# Designing a minibinder for a STAS domain-containing protein from Taibaiella

Target sequence: MEFKIDTKPTYTVITPETGALSANLAEEIRQKIAELTITGSHNFIVNLHNCSDMEIAAGNQLIELHQSLYNQDSSLVFTEVPECVLQTMKQQQFHLSLNLTPSMQEAVDIISMEVLERDLFKEL

Starting binder: SVEEAEKLLKKYLKKLLKFIDIITGEGKELIKLLEKGKIEEALEEVYEILKKKKPSKRIELLKKRYEVVKSFFEKIKKKKKKKKKKKQ

Folding the sequences together gives this model.
């Protein structure tokens, strides 16, 4: 699977170029994030605008990935989720466990707020 | 320190209030309250604004972030009370 990777100073954008949001794609996203983490990235935005249908198993895998990253002082936000994928996520209640945002601007804002939250935890 | 935590909280809250203003149009006066150091008043107004809004993706995002900042603010208030008692 090919990903478009755009590395910014404080976050990295991962865009799957095509395909269903399948269990295989979710695993490939996890592997790409693991590679990027080794090179120093900690905050990730996954832009899903090119994705089609969603498998339920993928949602559970992404929730596990989100929790793992959160426990490592890292952030994961999904954005530009196609309506068909979003409806599946809502039906399965995945939206309650994931950071889903309508736009890139909101995703960047969530990343910024989570960084500040971690700094607050350290002060408290 | 409590002072650094309050500084970070104000920074966080300022970002949240700008987000609220973009989405609802009702954030400008809250930013003024924050600039005057009136954090508790600003938080109370955020709660009232969000409570009145119809559910949406954006409103739910704001509500989640409001609960985060409120939790931190309450922790800071507790630490300030504890510090004040020690001085007495």
């Amino acid at each position: 699977m090919e990903f478009k990777i755009d590395t910014k100073p404080t976050y990295t954008v991962i865009t799957p170029e095509t395909g269903a949001l399948s269990a295989n794609l979710a695993e490939e996203i996890r592997q790409k994030i693991a590679e990027l983490t080794i090179t120093g990235s900690h905050n990730f935005i996954v832009n899903l605008h090119n994705c089609s249908d969603m498998e339920i198993a993928a949602g559970n895998q992404l929730i596990e990935l989100h929790q793992s990253l959160y426990n490592q002082d890292s952030s994961l936000v999904f954005t530009e989720v196609p309506e068909c994928v979003l409806q599946t996520m809502k039906q399965q209640q995945f939206h309650l466990s994931l950071n889903l945002t309508p736009s890139m601007q909101e995703a960047v804002d969530i990343i910024s707020m989570e960084v500040l939250e971690r700094d607050l935890f350290k002060e408290l | 320190s409590v002072e650094e935590a309050e500084k970070l909280l104000k920074k966080y809250l300022k970002k949240l209030l700008k987000f609220i203003d973009i989405i609802t149009g009702e954030g400008k006066e809250l930013i003024k309250l924050l600039e005057k150091g009136k954090i508790e008043e600003a938080l109370e107004e955020v709660y009232e604004i969000l409570k009145k809004k119809k559910p949406s993706k954006r409103i739910e995002l704001l509500k989640k972030r409001y609960e985060v900042v409120k939790s931190f603010f309450e922790k800071i208030k507790k630490k300030k009370k504890k510090k004040k008692k020690k001085k007495q």

All structures and binding effects described here are computed predictions, not laboratory measurements.

## Step 1: L8→K

Q: L8, in the binder's first helix, rests against target D119 and L120. Is binding predicted to improve with L8→K?

A: No, it worsens, and no reliable pose emerges. Lysine could pair with D119, but probably covers the nonpolar L120 less well. The starting design remains the current lead.

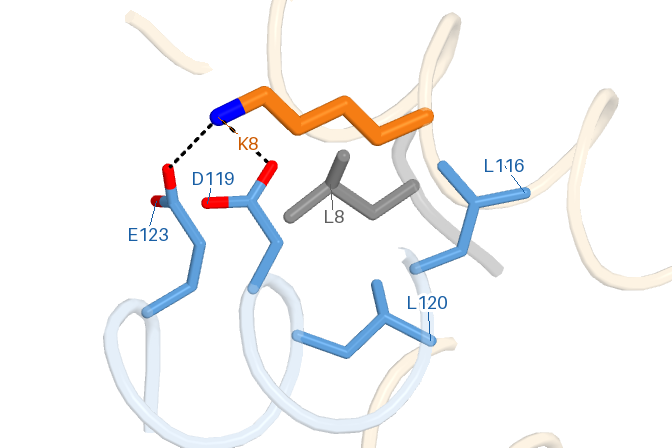
L8→K near target D119 and L120, with the old side chain gray, the new one orange and target residues blue. The close-ups each come from a single predicted structure, whose polar contacts are dashed; the text counts only contacts that most of the models share.

## Step 2: R58→F

Q: R58, in the binder's fourth helix, forms a salt bridge with target E106. Does R58→F strengthen the modelled hold?

A: No, it weakens greatly, leaving the binder's placement uncertain. Phenylalanine cannot form the salt bridge, on which this particular design may depend.

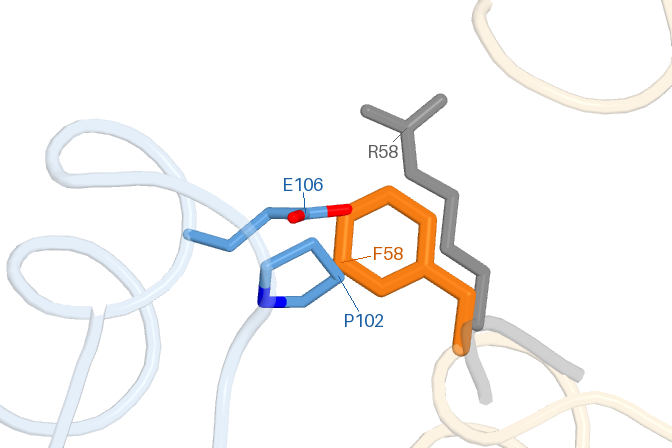
R58→F overlaid on the earlier pose, near target P102 and E106.

## Step 3: A5→N

Q: A5, in the binder's first helix, touches target L124. Would A5→N be expected to mature affinity?

A: No, predicted affinity erodes sharply, with no dependable pose. A larger, polar side chain probably fits poorly against leucine.

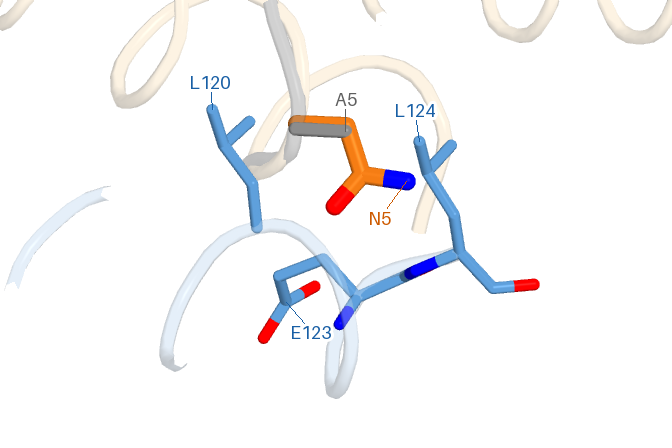
A5→N overlaid on the earlier pose, near target L120, E123 and L124.

## Step 4: R58→E

Q: R58→E reverses the binder charge that pairs with target E106. Would this variant be predicted to lose grip?

A: Yes, its grip loosens greatly and its pose is unresolved. Two facing glutamates would likely repel each other.

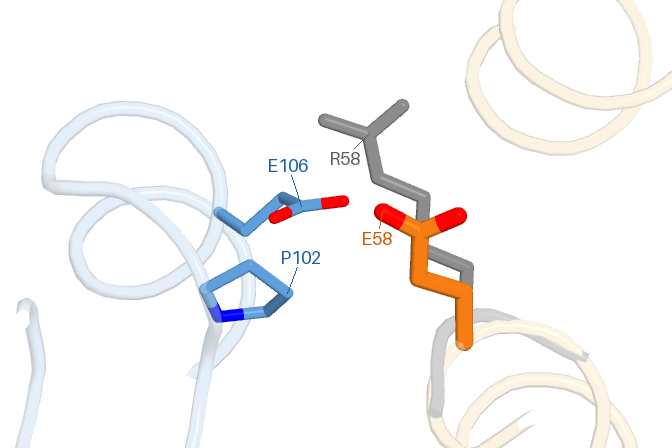
R58→E overlaid on the earlier pose, near target P102 and E106.

## Step 5: R58→K

Q: R58→K keeps a positive charge on the binder opposite target E106. Is binding predicted to be better?

A: No, it is far worse, without a trustworthy pose. Charge alone seems insufficient: lysine lacks arginine's reach and its broad, flat end. The current lead keeps R58.

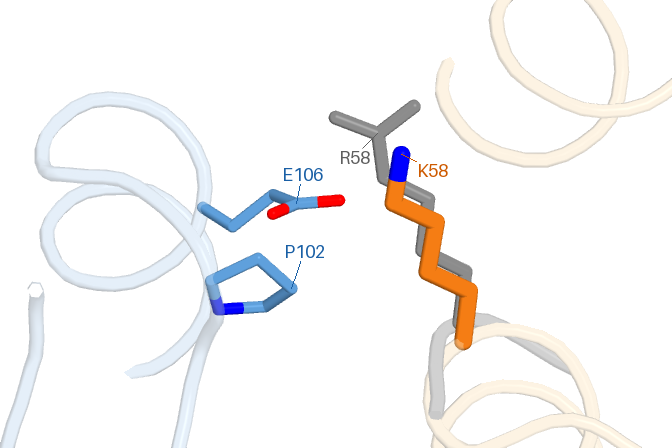
R58→K overlaid on the earlier pose, near target P102 and E106.

## Step 6: V68→A

Q: V68, in the binder's fourth helix, leans on target E117. Does V68→A strengthen the computed hold?

A: No, it becomes much weaker, and the binder cannot be placed reliably. Removing two methyl groups may leave a gap at the interface.

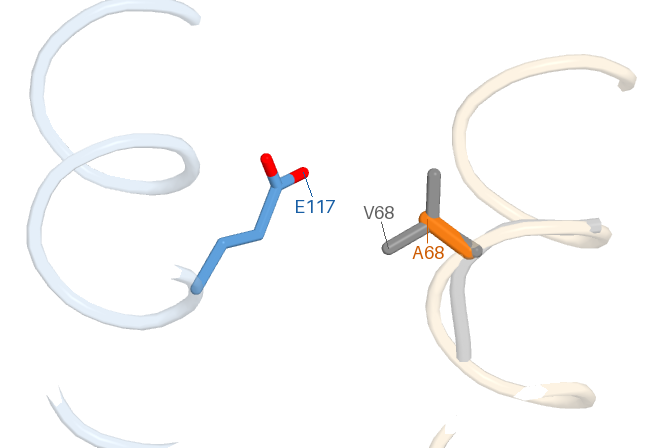
V68→A overlaid on the earlier pose, near target E117.

## Step 7: E4→K/K75→Y

Q: Binder E4 touches target E123, while binder K75 touches target L124. Would E4→K/K75→Y count as affinity-maturing in the predictions?

A: No, affinity erodes. With no dependable pose and two mutations made together, the loss cannot be assigned to either. Both are discarded.

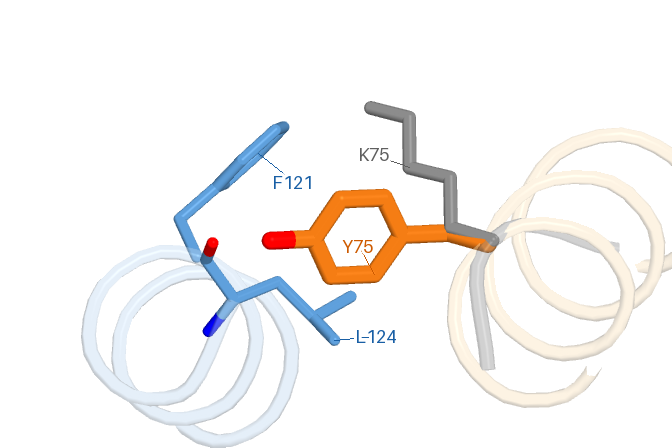
K75→Y overlaid on the earlier pose, near target F121 and L124.

## Step 8: K15→Y

Q: K15, in the binder's first helix, lies against target S112 and L116. Would a K15→Y variant be expected to lose grip?

A: Yes, its predicted grip loosens and its placement is doubtful. The large aromatic ring may be awkward to fit against the target's helix.

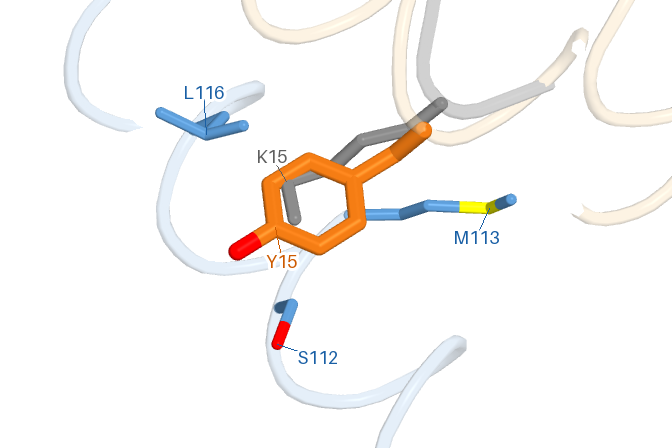
K15→Y near target S112, M113 and L116.

## Step 9: F19→Q

Q: F19, in the binder's first helix, covers target E106, D109 and M113. Is binding predicted to improve with F19→Q?

A: No, it worsens, and no convincing pose is found. Despite the acidic neighbours, this site probably benefits more from a broad ring than from a polar amide.

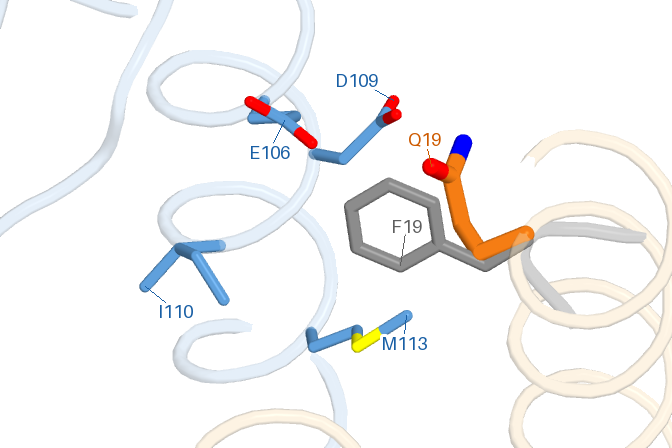
F19→Q overlaid on the earlier pose, near target E106, D109, I110 and M113.

## Step 10: K15→R

Q: K15→R preserves the binder's charge beside target S112 and L116. Does it strengthen the modelled hold?

A: No, the hold weakens greatly and the pose is uncertain. Like tyrosine, arginine may be too bulky and polar here. The starting design is still the current lead.

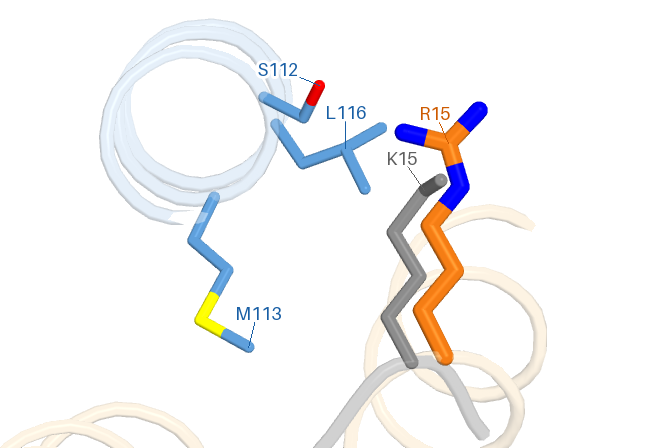
K15→R near target S112, M113 and L116.

## Step 11: K15→I/K57→P

Q: Binder K15 touches target S112 and L116, and K57, in the binder's fourth helix, touches target L86. Would K15→I/K57→P be expected to mature affinity?

A: Yes, predicted affinity rises greatly, making this the current lead. I15 meets target D109 and M113, while P57 meets target K90 and H95. Elsewhere, binder E60 reaches target L96, binder L61 reaches target I110, and binder R65 hydrogen-bonds to target N99.

Compact, nonpolar isoleucine plausibly suits the methionine, while proline may shape the local backbone and removes a positive charge near target K90. Neither mutation is tested alone, so the credit belongs to the pair.

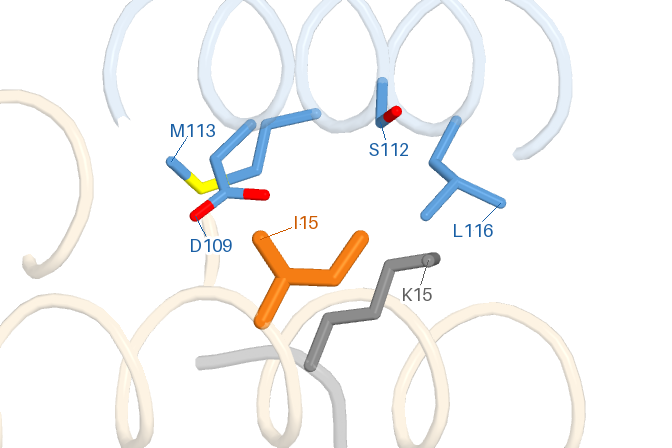
K15→I near target D109, S112, M113 and L116.

## Step 12: L16→S

Q: In the current lead, L16 of the first helix only grazes target M113. Would an L16→S variant be predicted to lose grip?

A: Yes, its grip loosens. S16 also just brushes M113, and binder L9 gains contact with target L120, so the contacts do not explain the loss. Leucine may help support the binder's own fold.

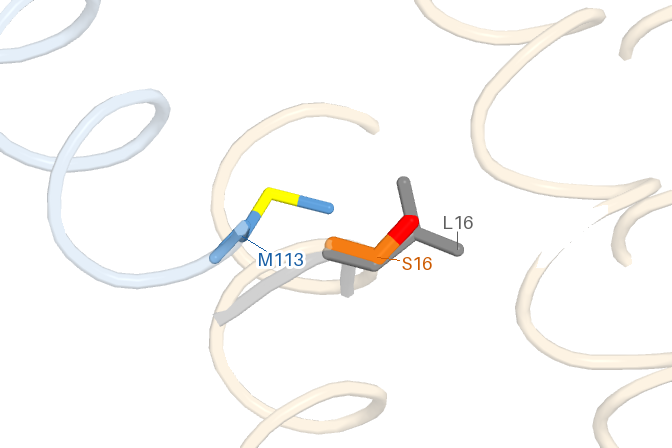
L16→S near target M113.

## Step 13: L16→F

Q: L16→F enlarges the binder side chain that skims target M113. Is binding predicted to be better?

A: No, it is worse. F16 does settle against M113, but binder R65 loses its contact with that residue. The ring may crowd its neighbours, and leucine's size and shape seem to fit better than either replacement.

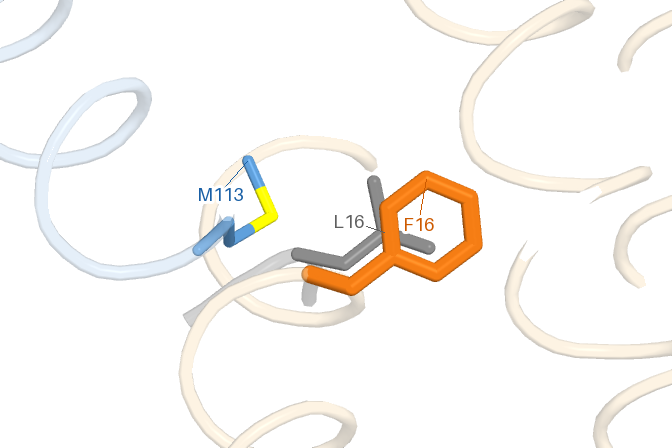
L16→F near target M113.

## Step 14: L9→I

Q: L9, in the first helix of the current lead, makes only slight contact with target L120. Does L9→I strengthen the computed hold?

A: Yes, it strengthens, and this variant becomes the current lead. I9 sits against L120, perhaps because branching nearer the backbone puts nonpolar surface in the right place. The gain comes despite binder F19 losing target M113 and binder R58 losing target P102.

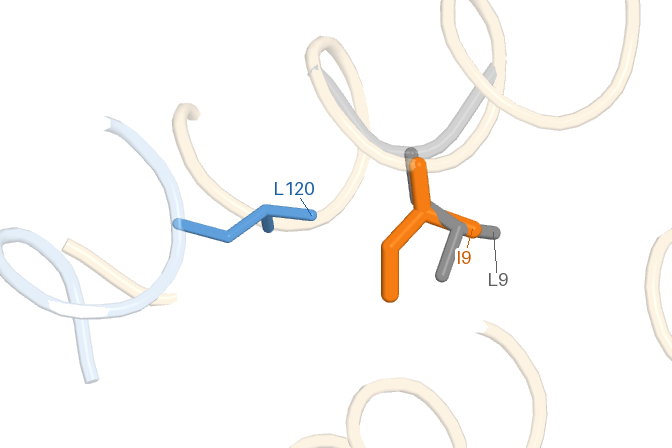
L9→I near target L120.

## Step 15: A5→T

Q: Binder A5 still touches target L124. Would A5→T be expected to mature affinity?

A: No, predicted affinity erodes sharply. T5 keeps the L124 contact and binder F19 regains target M113, but binder E4, I9 and I76 lose target E123, L120 and L124, respectively. Together with the asparagine result, this suggests a tight spot where a larger, polar residue disturbs the surrounding packing.

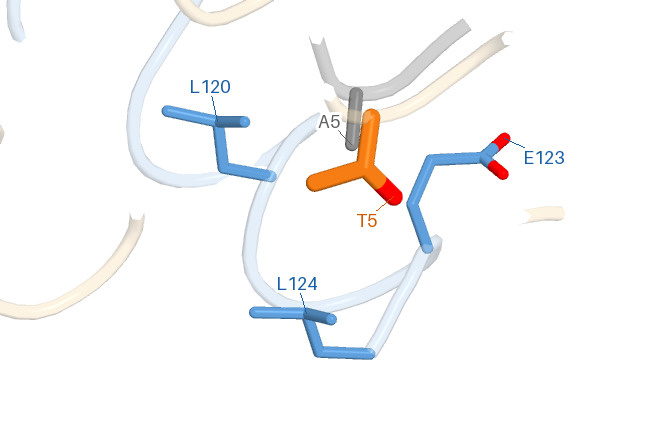
A5→T near target L120, E123 and L124.

## Step 16: R58→F

Q: Binder R58 still forms its salt bridge with target E106. If R58→F were made in the current lead, would it be predicted to lose grip?

A: No, its grip tightens, and it becomes the current lead. F58 lies against target T101, P102 and E106. Binder F19 recovers target M113, and binder P57 gains target L86.

The same mutation was strongly unfavorable in step 2. The intervening changes, including the neighbouring P57, may seat the binder so that ring packing now outweighs the salt bridge. A mutation's value can depend on the rest of the design.

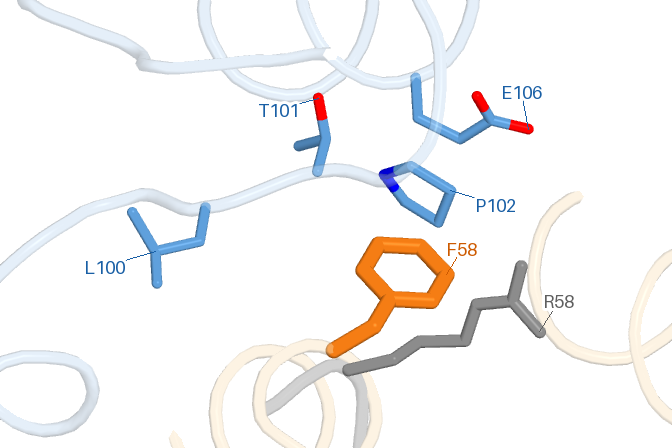
R58→F near target L100, T101, P102 and E106.

## Step 17: R65→Q

Q: R65, in the binder's fourth helix, hydrogen-bonds to target N99, touches M113 and forms salt bridges with E114 and E117. Is binding predicted to improve with R65→Q?

A: No, it is about the same, so R65 stays. Q65 rests on target I110 and M113, while binder Y12 loses its hydrogen bond and packing with target E117. The new packing may offset the lost polar contacts, or those may add little because they compete with water.

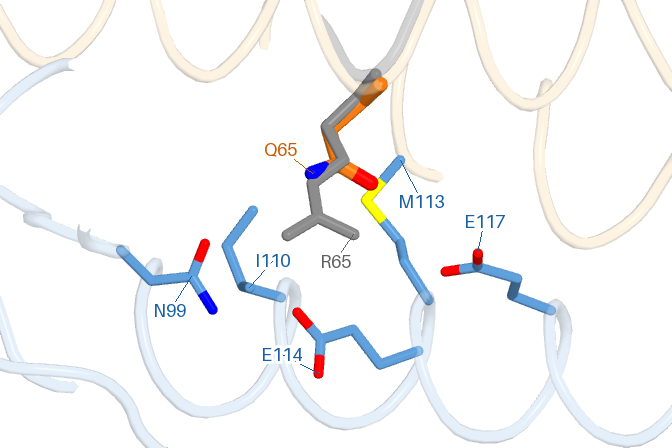
R65→Q near target N99, I110, M113, E114 and E117.

## Step 18: F72→I

Q: F72, in the binder's fourth helix, contacts target L120, F121 and L124. Does F72→I strengthen the modelled hold?

A: No, it stays roughly where it was, and F72 is retained. I72 reaches the same three residues, though binder A5 and K79 lose target L124. This patch appears to need nonpolar bulk, not necessarily a ring.

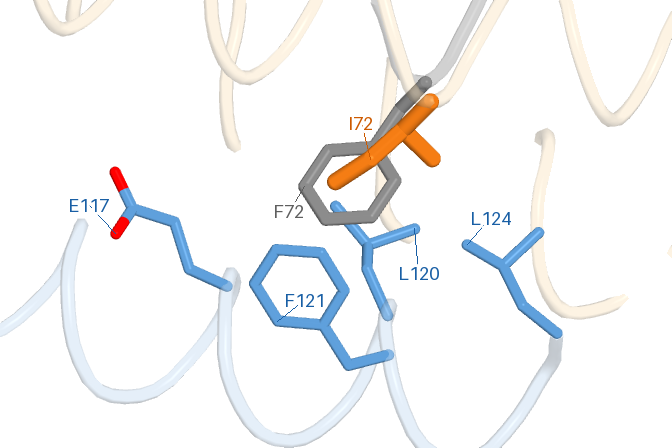
F72→I near target E117, L120, F121 and L124.

## Step 19: K75→R

Q: K75, in the binder's fourth helix, lies against target L124. Would K75→R be expected to mature affinity?

A: No, predicted affinity stays flat, so K75 remains. R75 touches L124 too, probably because either side chain offers a similar hydrocarbon stem.

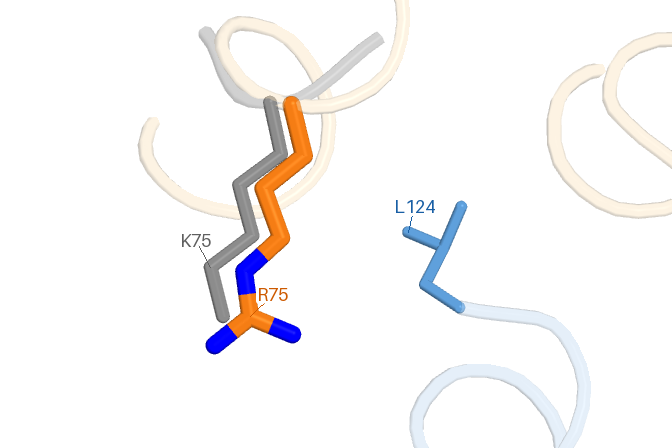
K75→R near target L124.

## What the predictions favor

The best design comes from step 16 and carries L9→I/K15→I/K57→P/R58→F. It is predicted to bind far better than the starting design, with a confidently modelled interface.

Final binder: SVEEAEKLIKKYLKILLKFIDIITGEGKELIKLLEKGKIEEALEEVYEILKKKKPSPFIELLKKRYEVVKSFFEKIKKKKKKKKKKKQ

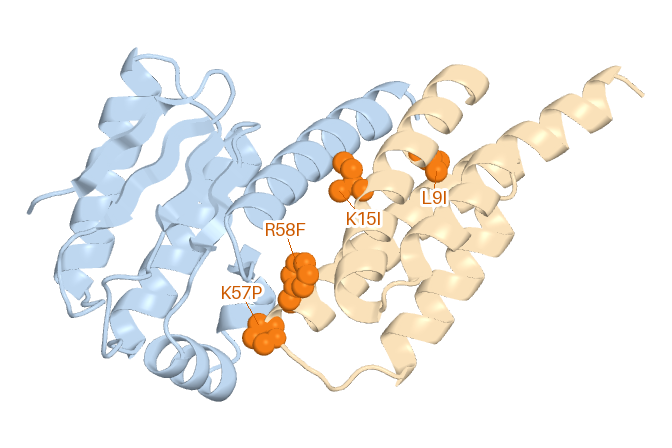
The final complex, with the target pale blue, the binder pale orange and side chains that differ from the start shown as orange spheres.

The predictions favor nonpolar packing along the target's last helix and its tail. Around target L120, F121 and L124, that means leucine at binder position 8, isoleucine at 9, a small alanine at 5, and phenylalanine or isoleucine at 72. Around target D109 and M113, it means I15, L16 and F19 on the binder, with binder V68 providing bulk against target E117.

At the other end, binder P57, evaluated only alongside I15, meets target L86, K90 and H95. Binder F58 suits target T101, P102 and E106, but is favored only with the earlier mutations in place; in the starting design, arginine beats every replacement tried. Binder position 65 accepts arginine or glutamine, and 75 accepts lysine or arginine.

The predictions argue against larger polar residues at binder position 5, lysine at 8, tyrosine or arginine at 15, serine or phenylalanine at 16, glutamine at 19, glutamate or lysine at 58, and alanine at 68. Although the target surface is rich in acidic residues, well-fitted nonpolar side chains appear to matter more than added charge.